The target is a BLUF domain-containing protein from Gammaproteobacteria.

Target sequence: MPLRAVAYASEATSGLSMDHVDDLARAAARFNFEAGVTGVLLYDGLRFLQYIEGPEDSINVVYSRILSARSHCEVIELGRGRVSGRFFPYWSMRLLWVDDSEIRSVARSNWDGLSRGGALRQLSLVVAPHLG

Starting nanobody (VHH), numbered sequentially along the chain: QVQLVESGGGLVQAGGSLRLSCAASGIAVSLFSMAWYRQDPGKQRALVARISKSGDITYDDSVKGRFTISRDNAKNTVHLQMNSLKPEDTAVYYCNALLVSKRLEYWGQGTQVTVSS

This is the structural model for those sequences.
């Protein structure tokens, strides 16, 4: 079954509390679970970076909801395309609380072709220490 | 105990300037994302300026070019230089410290800024 992925970075809405971010992530996890979408969401208090993967129709639906969400603005798509397998198959949406330097390092990585040696490798390096 | 203490607020005529200071104890400002928020009566707090742990700075559009946030790691303080003040800048201003990776957030008690026309 062909899989698609998309990654983006965005600016969080002013006044968004940590409790609100937790609530958004739980709602996203429930929706993504039903859609067969897996991924990770990074938050540094100012910016989001999200990577999602799944069936094409599901990715289209989930990404459309993301683009219309009021929790952020200034959405910049980092990359989109086919992937040969899930990179984060364990979570419908894993929220990670990260430093601003960690989001910047992932956002500035090479997202071309969604290669496993580019930005997805950098994302994995950021994700691993937070899984403790 | 973590404490953020704001000072430098007061009454000023439109066009004037104020410098707000936030003195921190119990944390090092160099390790936190530091911000100034404002609160109008009956409204929620809104971001005015933020300086991240790495030094990246963000301003609300309404204050860009007029306000400057800065951090003094040696004195463990954060400042908001407020120039070309307008009556609509009247609010209570709060210092905020955020280290989201540890889910820590601290607030000061606020300082009143009043700009007369």
């Amino acid at each position: 079954m062909p899989l698609r992925a998309v990654a983006y970075a965005s600016e969080a809405t002013s006044g968004l509390s940590m409790d609100h971010v937790d609530d958004l992530a739980r709602a996203a996890a429930r929706f993504n679970f039903e859609a067969g979408v897996t991924g990770v969401l990074l938050y540094d208090g100012l910016r989001f970076l999200q990577y999602i993967e799944g069936p094409e129709d599901s990715i289209n639906v989930v990404y459309s909801r993301i683009l219309s969400a009021r929790s952020h603005c200034e959405v910049i798509e980092l990359g989109r395309g086919r992937v040969s397998g899930r990179f984060f198959p364990y979570w419908s949406m894993r929220l990670l609380w990260v430093d601003d330097s960690e989001i910047r390092s992932v956002a500035r990585s090479n997202w071309d072709g969604l290669s496993r040696g580019g930005a997805l490798r950098q994302l994995s390096l950021v994700v691993a220490p937070h899984l403790g | 105990q973590v404490q953020l203490v704001e000072s430098g607020g007061g009454l000023v005529q439109a066009g004037g300037s104020l410098r707000l200071s936030c003195a921190a104890s119990g944390i090092a400002v160099s390790l936190f994302s530091m911000a100034w928020y404002r609160q109008d009566p009956g409204k929620q707090r809104a971001l005015v300026a933020r300086i991240s742990k790495s030094g990246d700075i963000t301003y609300d559009d309404s204050v860009k070019g007029r306000f400057t946030i800065s951090r003094d790691n040696a004195k463990n303080t954060v400042h908001l230089q407020m120039n070309s003040l307008k009556p609509e800048d009247t609010a209570v201003y709060y210092c905020n410290a955020l280290l989201v990776s540890k889910r820590l957030e601290y607030w000061g008690q606020g300082t009143q800024v009043t700009v007369s026309s």

All structures and changes in binding described here are predictions from a computational model, not measurements.

## Step 1: Positions 56, 99 and 105

The binder substitutions Asp56Ser, Leu99Ile and Glu105Gln rank worse than the starting design, which remains the incumbent, the best design so far. Asp56, in the binder's CDR2 loop, has mixed surroundings: it forms a salt bridge with target Arg104 but lies near the like charge of target Asp100. Serine would remove both attraction and repulsion. The other two positions, in CDR3, only graze the target. The variant cannot be placed reliably, so its new contacts are unknown.

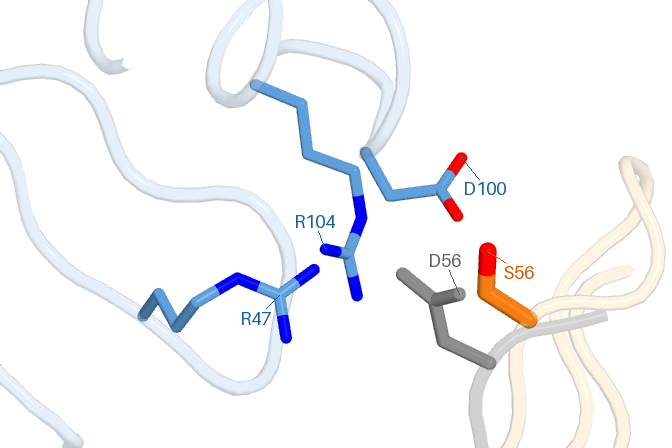
Asp56Ser near target Arg47, Asp100 and Arg104, with the old side chain in gray, the new one in orange and target residues in blue. Dashes in these pictures mark polar contacts in a single prediction; only those that persist from model to model count as bonds in the text.

## Step 2: Positions 54, 56 and 103

Ser54Arg, Asp56Tyr and Arg103Ile come out far behind in the prediction. In the incumbent, Ser54 hydrogen-bonds to target Asp100 and Arg104, while Arg103 pairs with target Asp22 and rests against target Trp97. Isoleucine cannot keep that salt bridge, and bulky residues may crowd CDR2. Without a dependable model of the complex, either explanation is an inference.

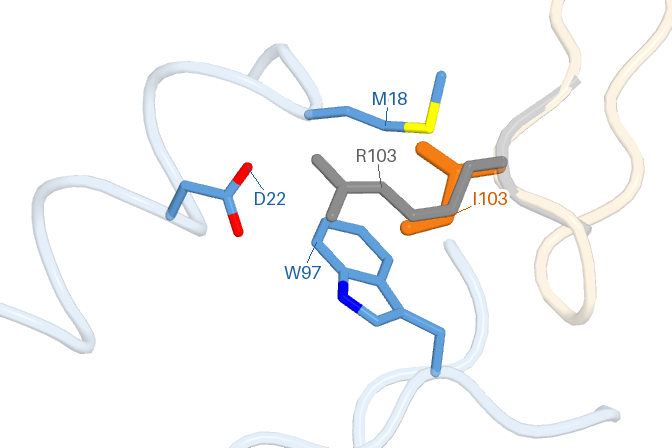
Arg103Ile, overlaid on the incumbent's pose, with target Met18, Asp22 and Trp97.

## Step 3: Positions 52, 56 and 98

Together, Ser52Asn, Asp56Glu and Leu98Asp are predicted to impair binding severely. Binder Ser52 hydrogen-bonds to target Asp100, and binder Leu98 lies against target Met18. The new geometry is uncertain, but aspartate is a poor partner for a nonpolar methionine, and glutamate at 56 retains negative charge near the target's Asp100.

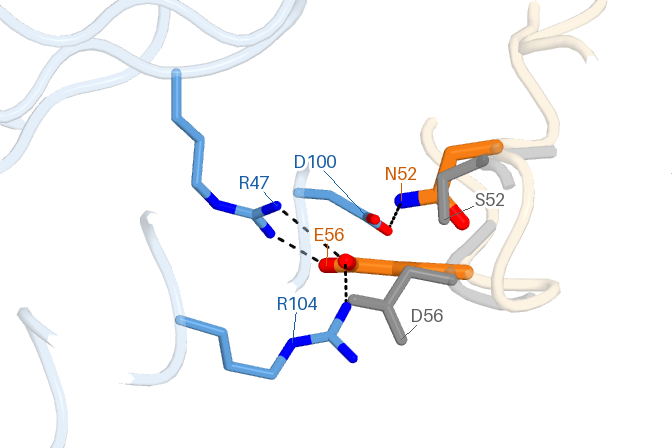
Asp56Glu and Ser52Asn beside target Arg47, Asp100 and Arg104.

## Step 4: Positions 99 and 100

With Leu99Asn and Val100Ile, predicted affinity decreases. Binder Val100 nestles among target Met18, Tyr43, Asp44, Gly45 and Trp97, whereas its neighbour Leu99 just brushes target Asp99. One substitution enlarges a closely packed side chain and the other makes a peripheral one polar. No clear binding arrangement emerges to show which matters.

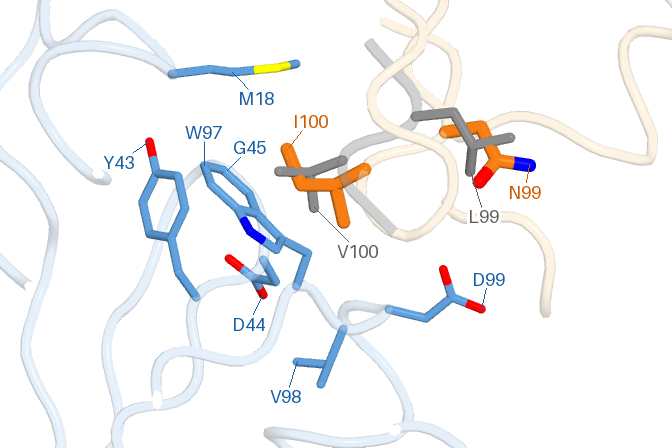
Val100Ile and Leu99Asn with target residues including Tyr43, Trp97 and Asp99.

## Step 5: Positions 52, 101 and 103

The variant carrying Ser52Asn, Ser101Arg and Arg103Tyr ranks far worse. The incumbent's Ser101 touches target Val98 and hydrogen-bonds to target Asp99. Arginine could in principle suit that acidic partner, but tyrosine at 103 gives up the charge that pairs with target Asp22, and asparagine may disturb the bond to target Asp100. The pose is too uncertain to separate these effects.

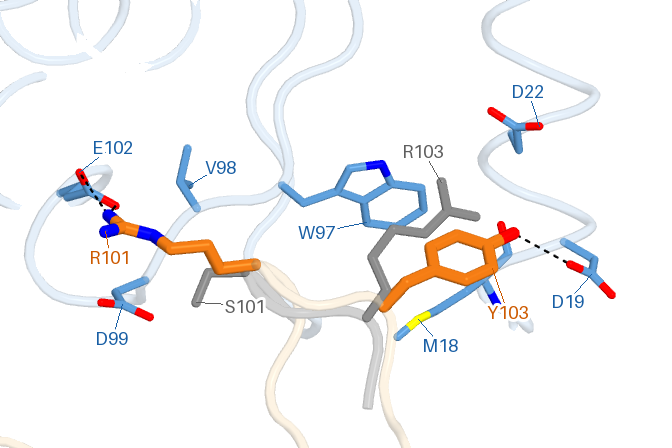
Ser101Arg and Arg103Tyr near target Asp22, Trp97, Asp99 and Glu102.

## Step 6: Positions 52, 58 and 101

Ser52Tyr, Thr58Phe and Ser101His sharply decrease predicted affinity. Each replaces a small hydroxyl-bearing side chain with a ring. The serines hydrogen-bond to target Asp100 and Asp99, respectively, and Thr58 lightly touches target Leu46. The rings may not fit at such close range, although there is no trustworthy pose to confirm a clash.

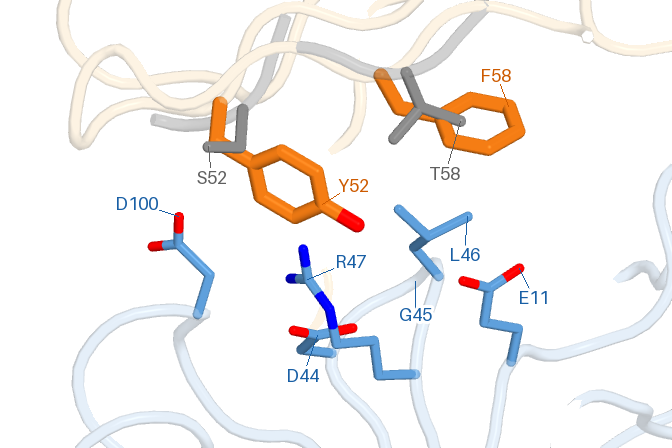
Ser52Tyr and Thr58Phe with target residues including Leu46, Arg47 and Asp100.

## Step 7: Positions 54 and 58

Pairing Ser54Asp with Thr58Gly puts the design far behind in the prediction. Aspartate replaces a hydroxyl that bonds to target Asp100 with a charge that would repel it. Glycine removes the side chain near target Leu46 and may loosen the backbone. Both are plausible costs, though the variant's placement is unresolved.

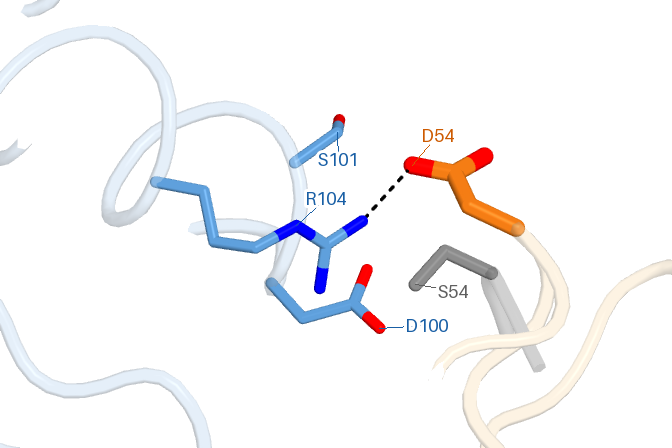
Ser54Asp beside target Asp100, Ser101 and Arg104.

## Step 8: Positions 52, 58 and 98

Ser52Ile, Thr58Asn and Leu98Phe are predicted to impair binding. Isoleucine lacks the hydroxyl that binder Ser52 offers target Asp100. Phenylalanine keeps a nonpolar partner available for target Met18 but changes its shape. The model settles on no reliable complex, so the lost hydrogen bond is only a candidate cause.

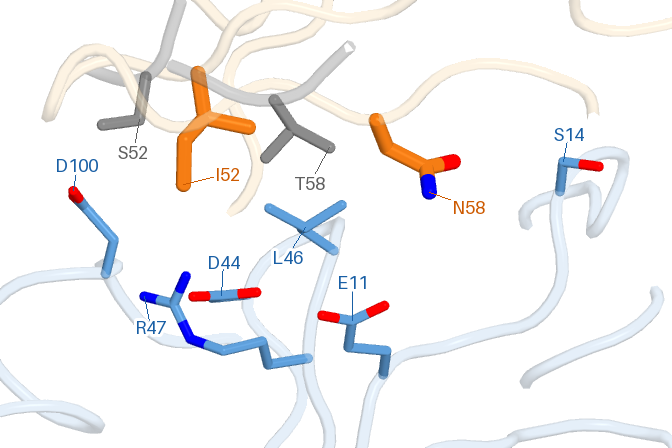
Ser52Ile and Thr58Asn near target Leu46, Arg47 and Asp100.

## Step 9: Positions 58 and 100

The combination of Thr58Leu and Val100Thr ranks worse. Threonine resembles valine in shape but would bring a hydroxyl into the patch around target Tyr43 and Trp97. Burying a polar group without a partner is generally costly. That reading is tentative, since the pose is doubtful and the residue beside target Leu46 also changes.

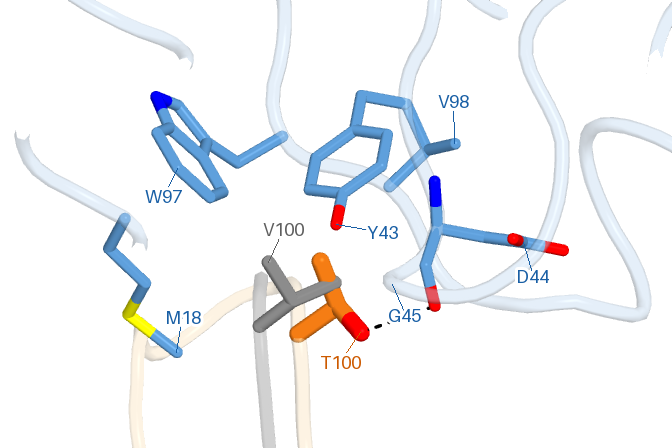
Val100Thr among target Met18, Tyr43, Asp44, Gly45, Trp97 and Val98.

## Step 10: Positions 54 and 105

Predicted affinity decreases steeply with Ser54Asp and Glu105Thr. Binder Glu105 scarcely reaches target Met18, while Ser54 bonds directly to target Asp100 and Arg104. The new contacts cannot be read with confidence, but Ser54Asp also accompanies the large loss in step 7, strengthening the inference that an acid is unwelcome here.

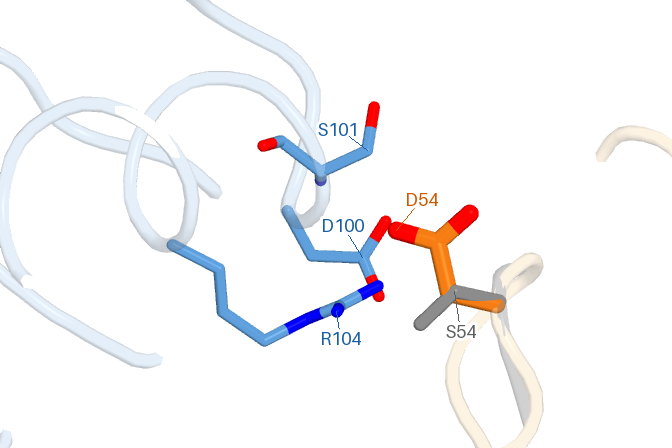
Ser54Asp, superimposed on the incumbent's pose, with target Asp100, Ser101 and Arg104.

## Step 11: Positions 28, 56 and 99

Ala28Ser, Asp56Ser and Leu99Ile come out far behind in the prediction. As in step 1, the binder loses the charge that pairs with target Arg104 and has no well-defined placement. Binder Ala28, in CDR1, makes no lasting target contact, so the contacts do not explain why this loss is larger.

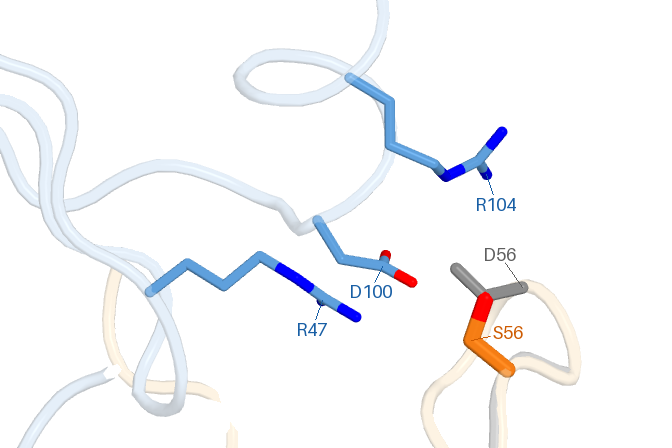
Asp56Ser, laid over the incumbent's pose, near target Arg47, Asp100 and Arg104.

## Step 12: Positions 33, 56 and 101

Ser33Ala, Asp56Asn and Ser101Lys are predicted to improve binding, and all three enter the new incumbent. Where serine hydrogen-bonds to target Asp99, Lys101 forms salt bridges with target Asp99 and Glu102 while keeping contact with target Val98. Asn56 lies against target Arg104, giving up the salt bridge but also the like charge near target Asp100. Binder position 33 has no stable contact before or after.

Elsewhere, binder Thr58 settles against target Leu46, and binder Ser54 loses its backbone hydrogen bond to target Asp100. Better charge matching plausibly explains the gain, though no substitution is tested alone.

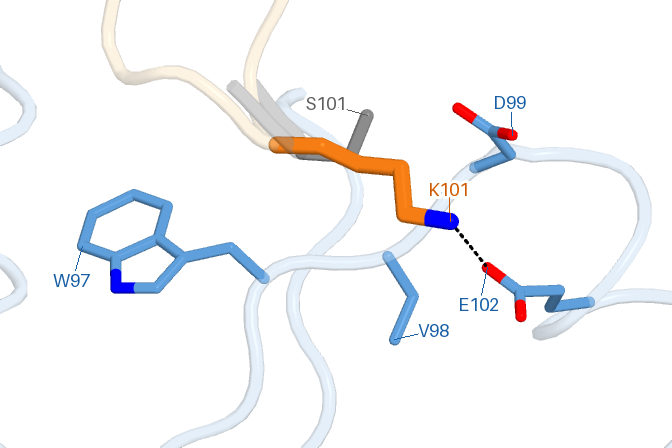
Ser101Lys with target Trp97, Val98, Asp99 and Glu102.

## Step 13: Positions 57 and 100

Adding Ile57Leu and Val100Ile increases predicted affinity, and both are carried forward. Ile100 touches target Tyr43, Asp44 and Trp97, as valine does, and its extra carbon may fill the space better. Position 57 makes no steady contact in either form, but binder Leu47 and Arg50 gain packing against target Leu46. Val100Ile also appears in the losing pair of step 4, so its value may depend on the surrounding sequence.

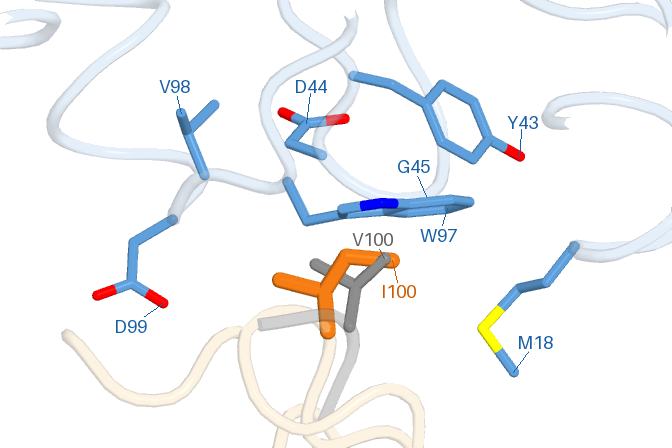
Val100Ile among target residues including Tyr43, Asp44 and Trp97.

## Step 14: Positions 56, 100 and 101

With Asn56Ser, Ile100Val and Lys101Ser, the design ranks far worse than the incumbent. Ser56 hydrogen-bonds to target Arg104, and Val100 keeps isoleucine's partners while adding target Gly45. Ser101 offers a hydrogen bond to target Asp99 in place of lysine's packing and its salt bridges to target Asp99 and Glu102. Losing those is the likeliest cost, consistent with step 12.

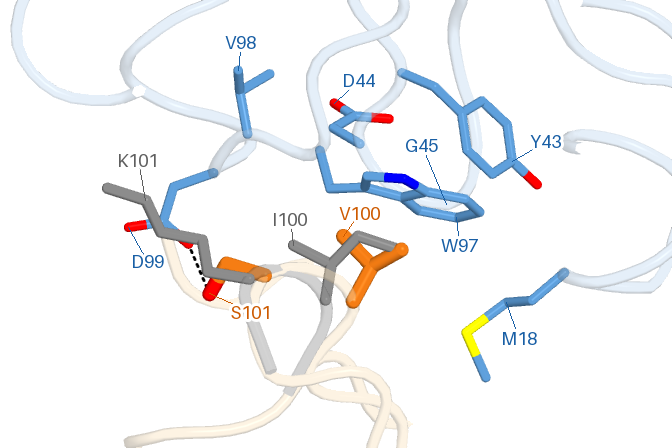
Ile100Val and Lys101Ser near target Tyr43, Trp97, Val98 and Asp99.

## Step 15: Positions 99, 100 and 105

Leu99Asp, Ile100Val and Glu105Asp come out about level in the prediction, and the incumbent stays. Binder position 99 has no persistent contact either way, and position 105 still skims target Met18. Val100 loses touch with target Tyr43. Meanwhile, binder Leu98 gains contact with target Gly45 and binder Leu47 leaves target Leu46, so gains and losses may cancel.

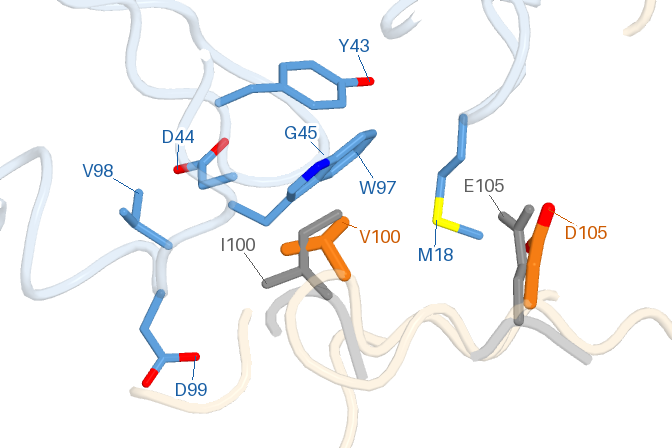
Ile100Val and Glu105Asp with target residues including Met18, Tyr43, Gly45 and Trp97.

## Step 16: Positions 101, 103 and 104

Lys101Arg, Arg103Phe and Leu104Thr are predicted to impair binding greatly. The incumbent's Arg103 lies along target Met18 and Trp97 and pairs with target Asp22. Phenylalanine could supply packing but no charge. Arginine at 101 keeps the charge with a different shape, and binder Leu104 is marginal to the interface. The pose is unreliable, but the outcome echoes steps 2 and 5, which also replace Arg103.

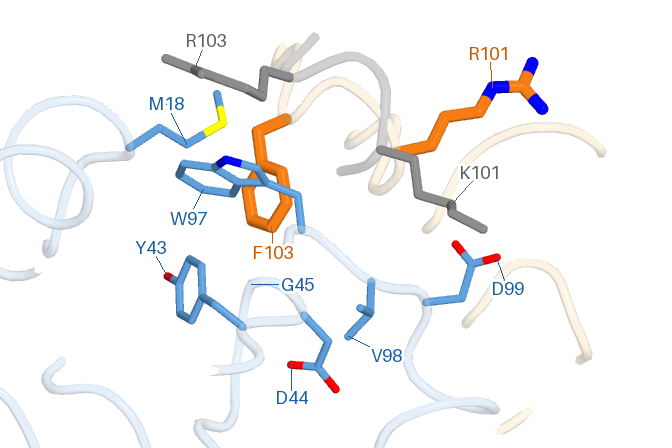
Arg103Phe and Lys101Arg, overlaid on the incumbent's pose, near target Met18, Trp97 and Asp99.

## Step 17: Positions 100 and 105

Ile100Val with Glu105Asn ranks worse. Valine again keeps target Asp44 and Trp97 but loses Tyr43, while asparagine, like glutamate, hardly touches target Met18. Reduced packing may be responsible, although step 15 shows that valine can be tolerated alongside other substitutions.

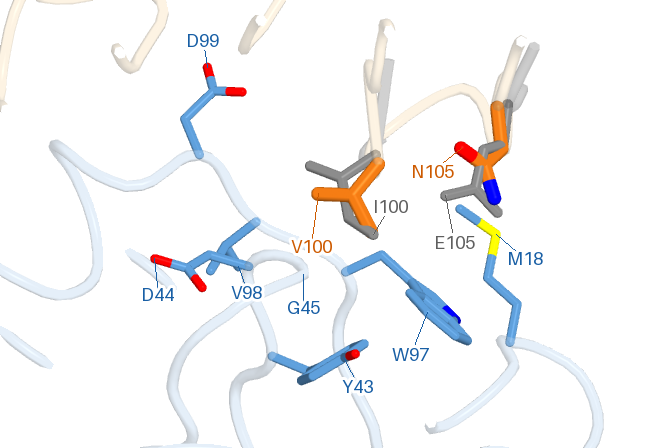
Ile100Val and Glu105Asn beside target Met18, Tyr43, Asp44 and Trp97.

## Step 18: Positions 28, 50 and 55

Ala28Thr, Arg50Asn and Gly55Asp come out ahead in the prediction and join the incumbent. Asn50 rests against target Leu46, as arginine does, so this contact needs no positive charge. Binder positions 28 and 55 have no steady target partner before or after. Leu47, in the binder's framework, trades packing on target Leu46 for a backbone hydrogen bond to target Ser14. These contacts do not clearly explain the gain.

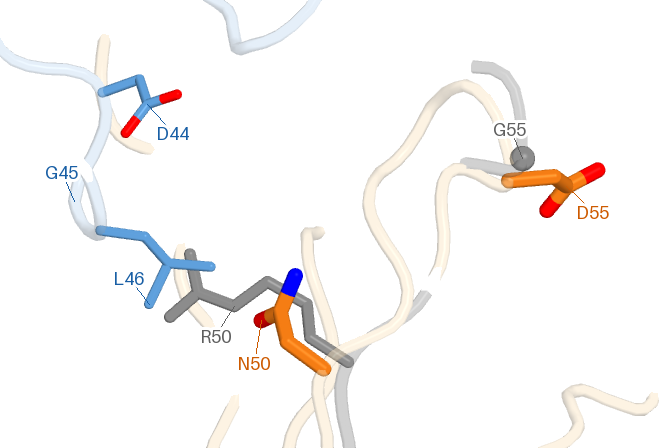
Arg50Asn and Gly55Asp with target Asp44, Gly45 and Leu46.

## The resulting design

The best design overall combines Ala28Thr, Ser33Ala, Arg50Asn, Gly55Asp, Asp56Asn, Ile57Leu, Val100Ile and Ser101Lys. It ranks far better than the start, and its interface is predicted with moderate confidence.

Final sequence: QVQLVESGGGLVQAGGSLRLSCAASGITVSLFAMAWYRQDPGKQRALVANISKSDNLTYDDSVKGRFTISRDNAKNTVHLQMNSLKPEDTAVYYCNALLIKKRLEYWGQGTQVTVSS

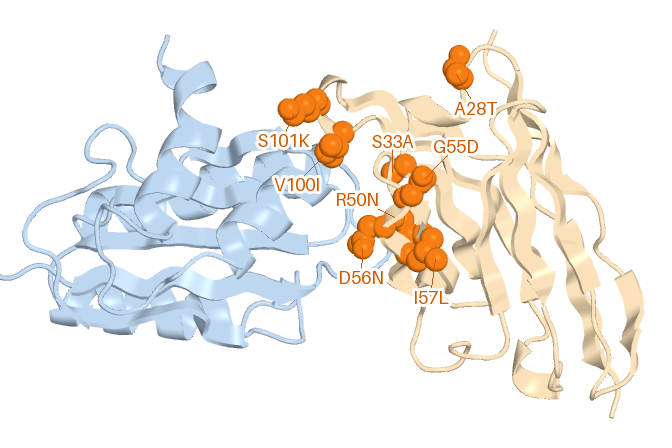
The whole final complex, with the target in pale blue, the binder in pale orange and side chains that differ from the start as orange spheres.

## What the predictions favor

In the binder's CDR3, the predictions favor nonpolar packing beside positive charge. Leu98 meets target Met18, and Ile100 fits against target Tyr43, Asp44 and Trp97, with valine sometimes tolerated. Lys101 reaches target Asp99 and Glu102, while Arg103 pairs with target Asp22 and covers target Met18 and Trp97. Arginine at 101 appears only in losing variants that also lack Arg103, so the support is specifically for lysine.

In CDR2, they favor small, neutral, polar side chains facing target Asp100 and Arg104: serine at 52 and 54, and asparagine at 56. Binder Lys53, never varied, pairs with target Asp99, and binder Asn50 and Leu47 contact target Leu46 and Ser14, respectively.

The predictions argue against replacing binder Arg103, enlarging Ser52, placing a charge at 54 or 98, or putting threonine at 100. Because every step changes several residues, these preferences are inferences from combinations.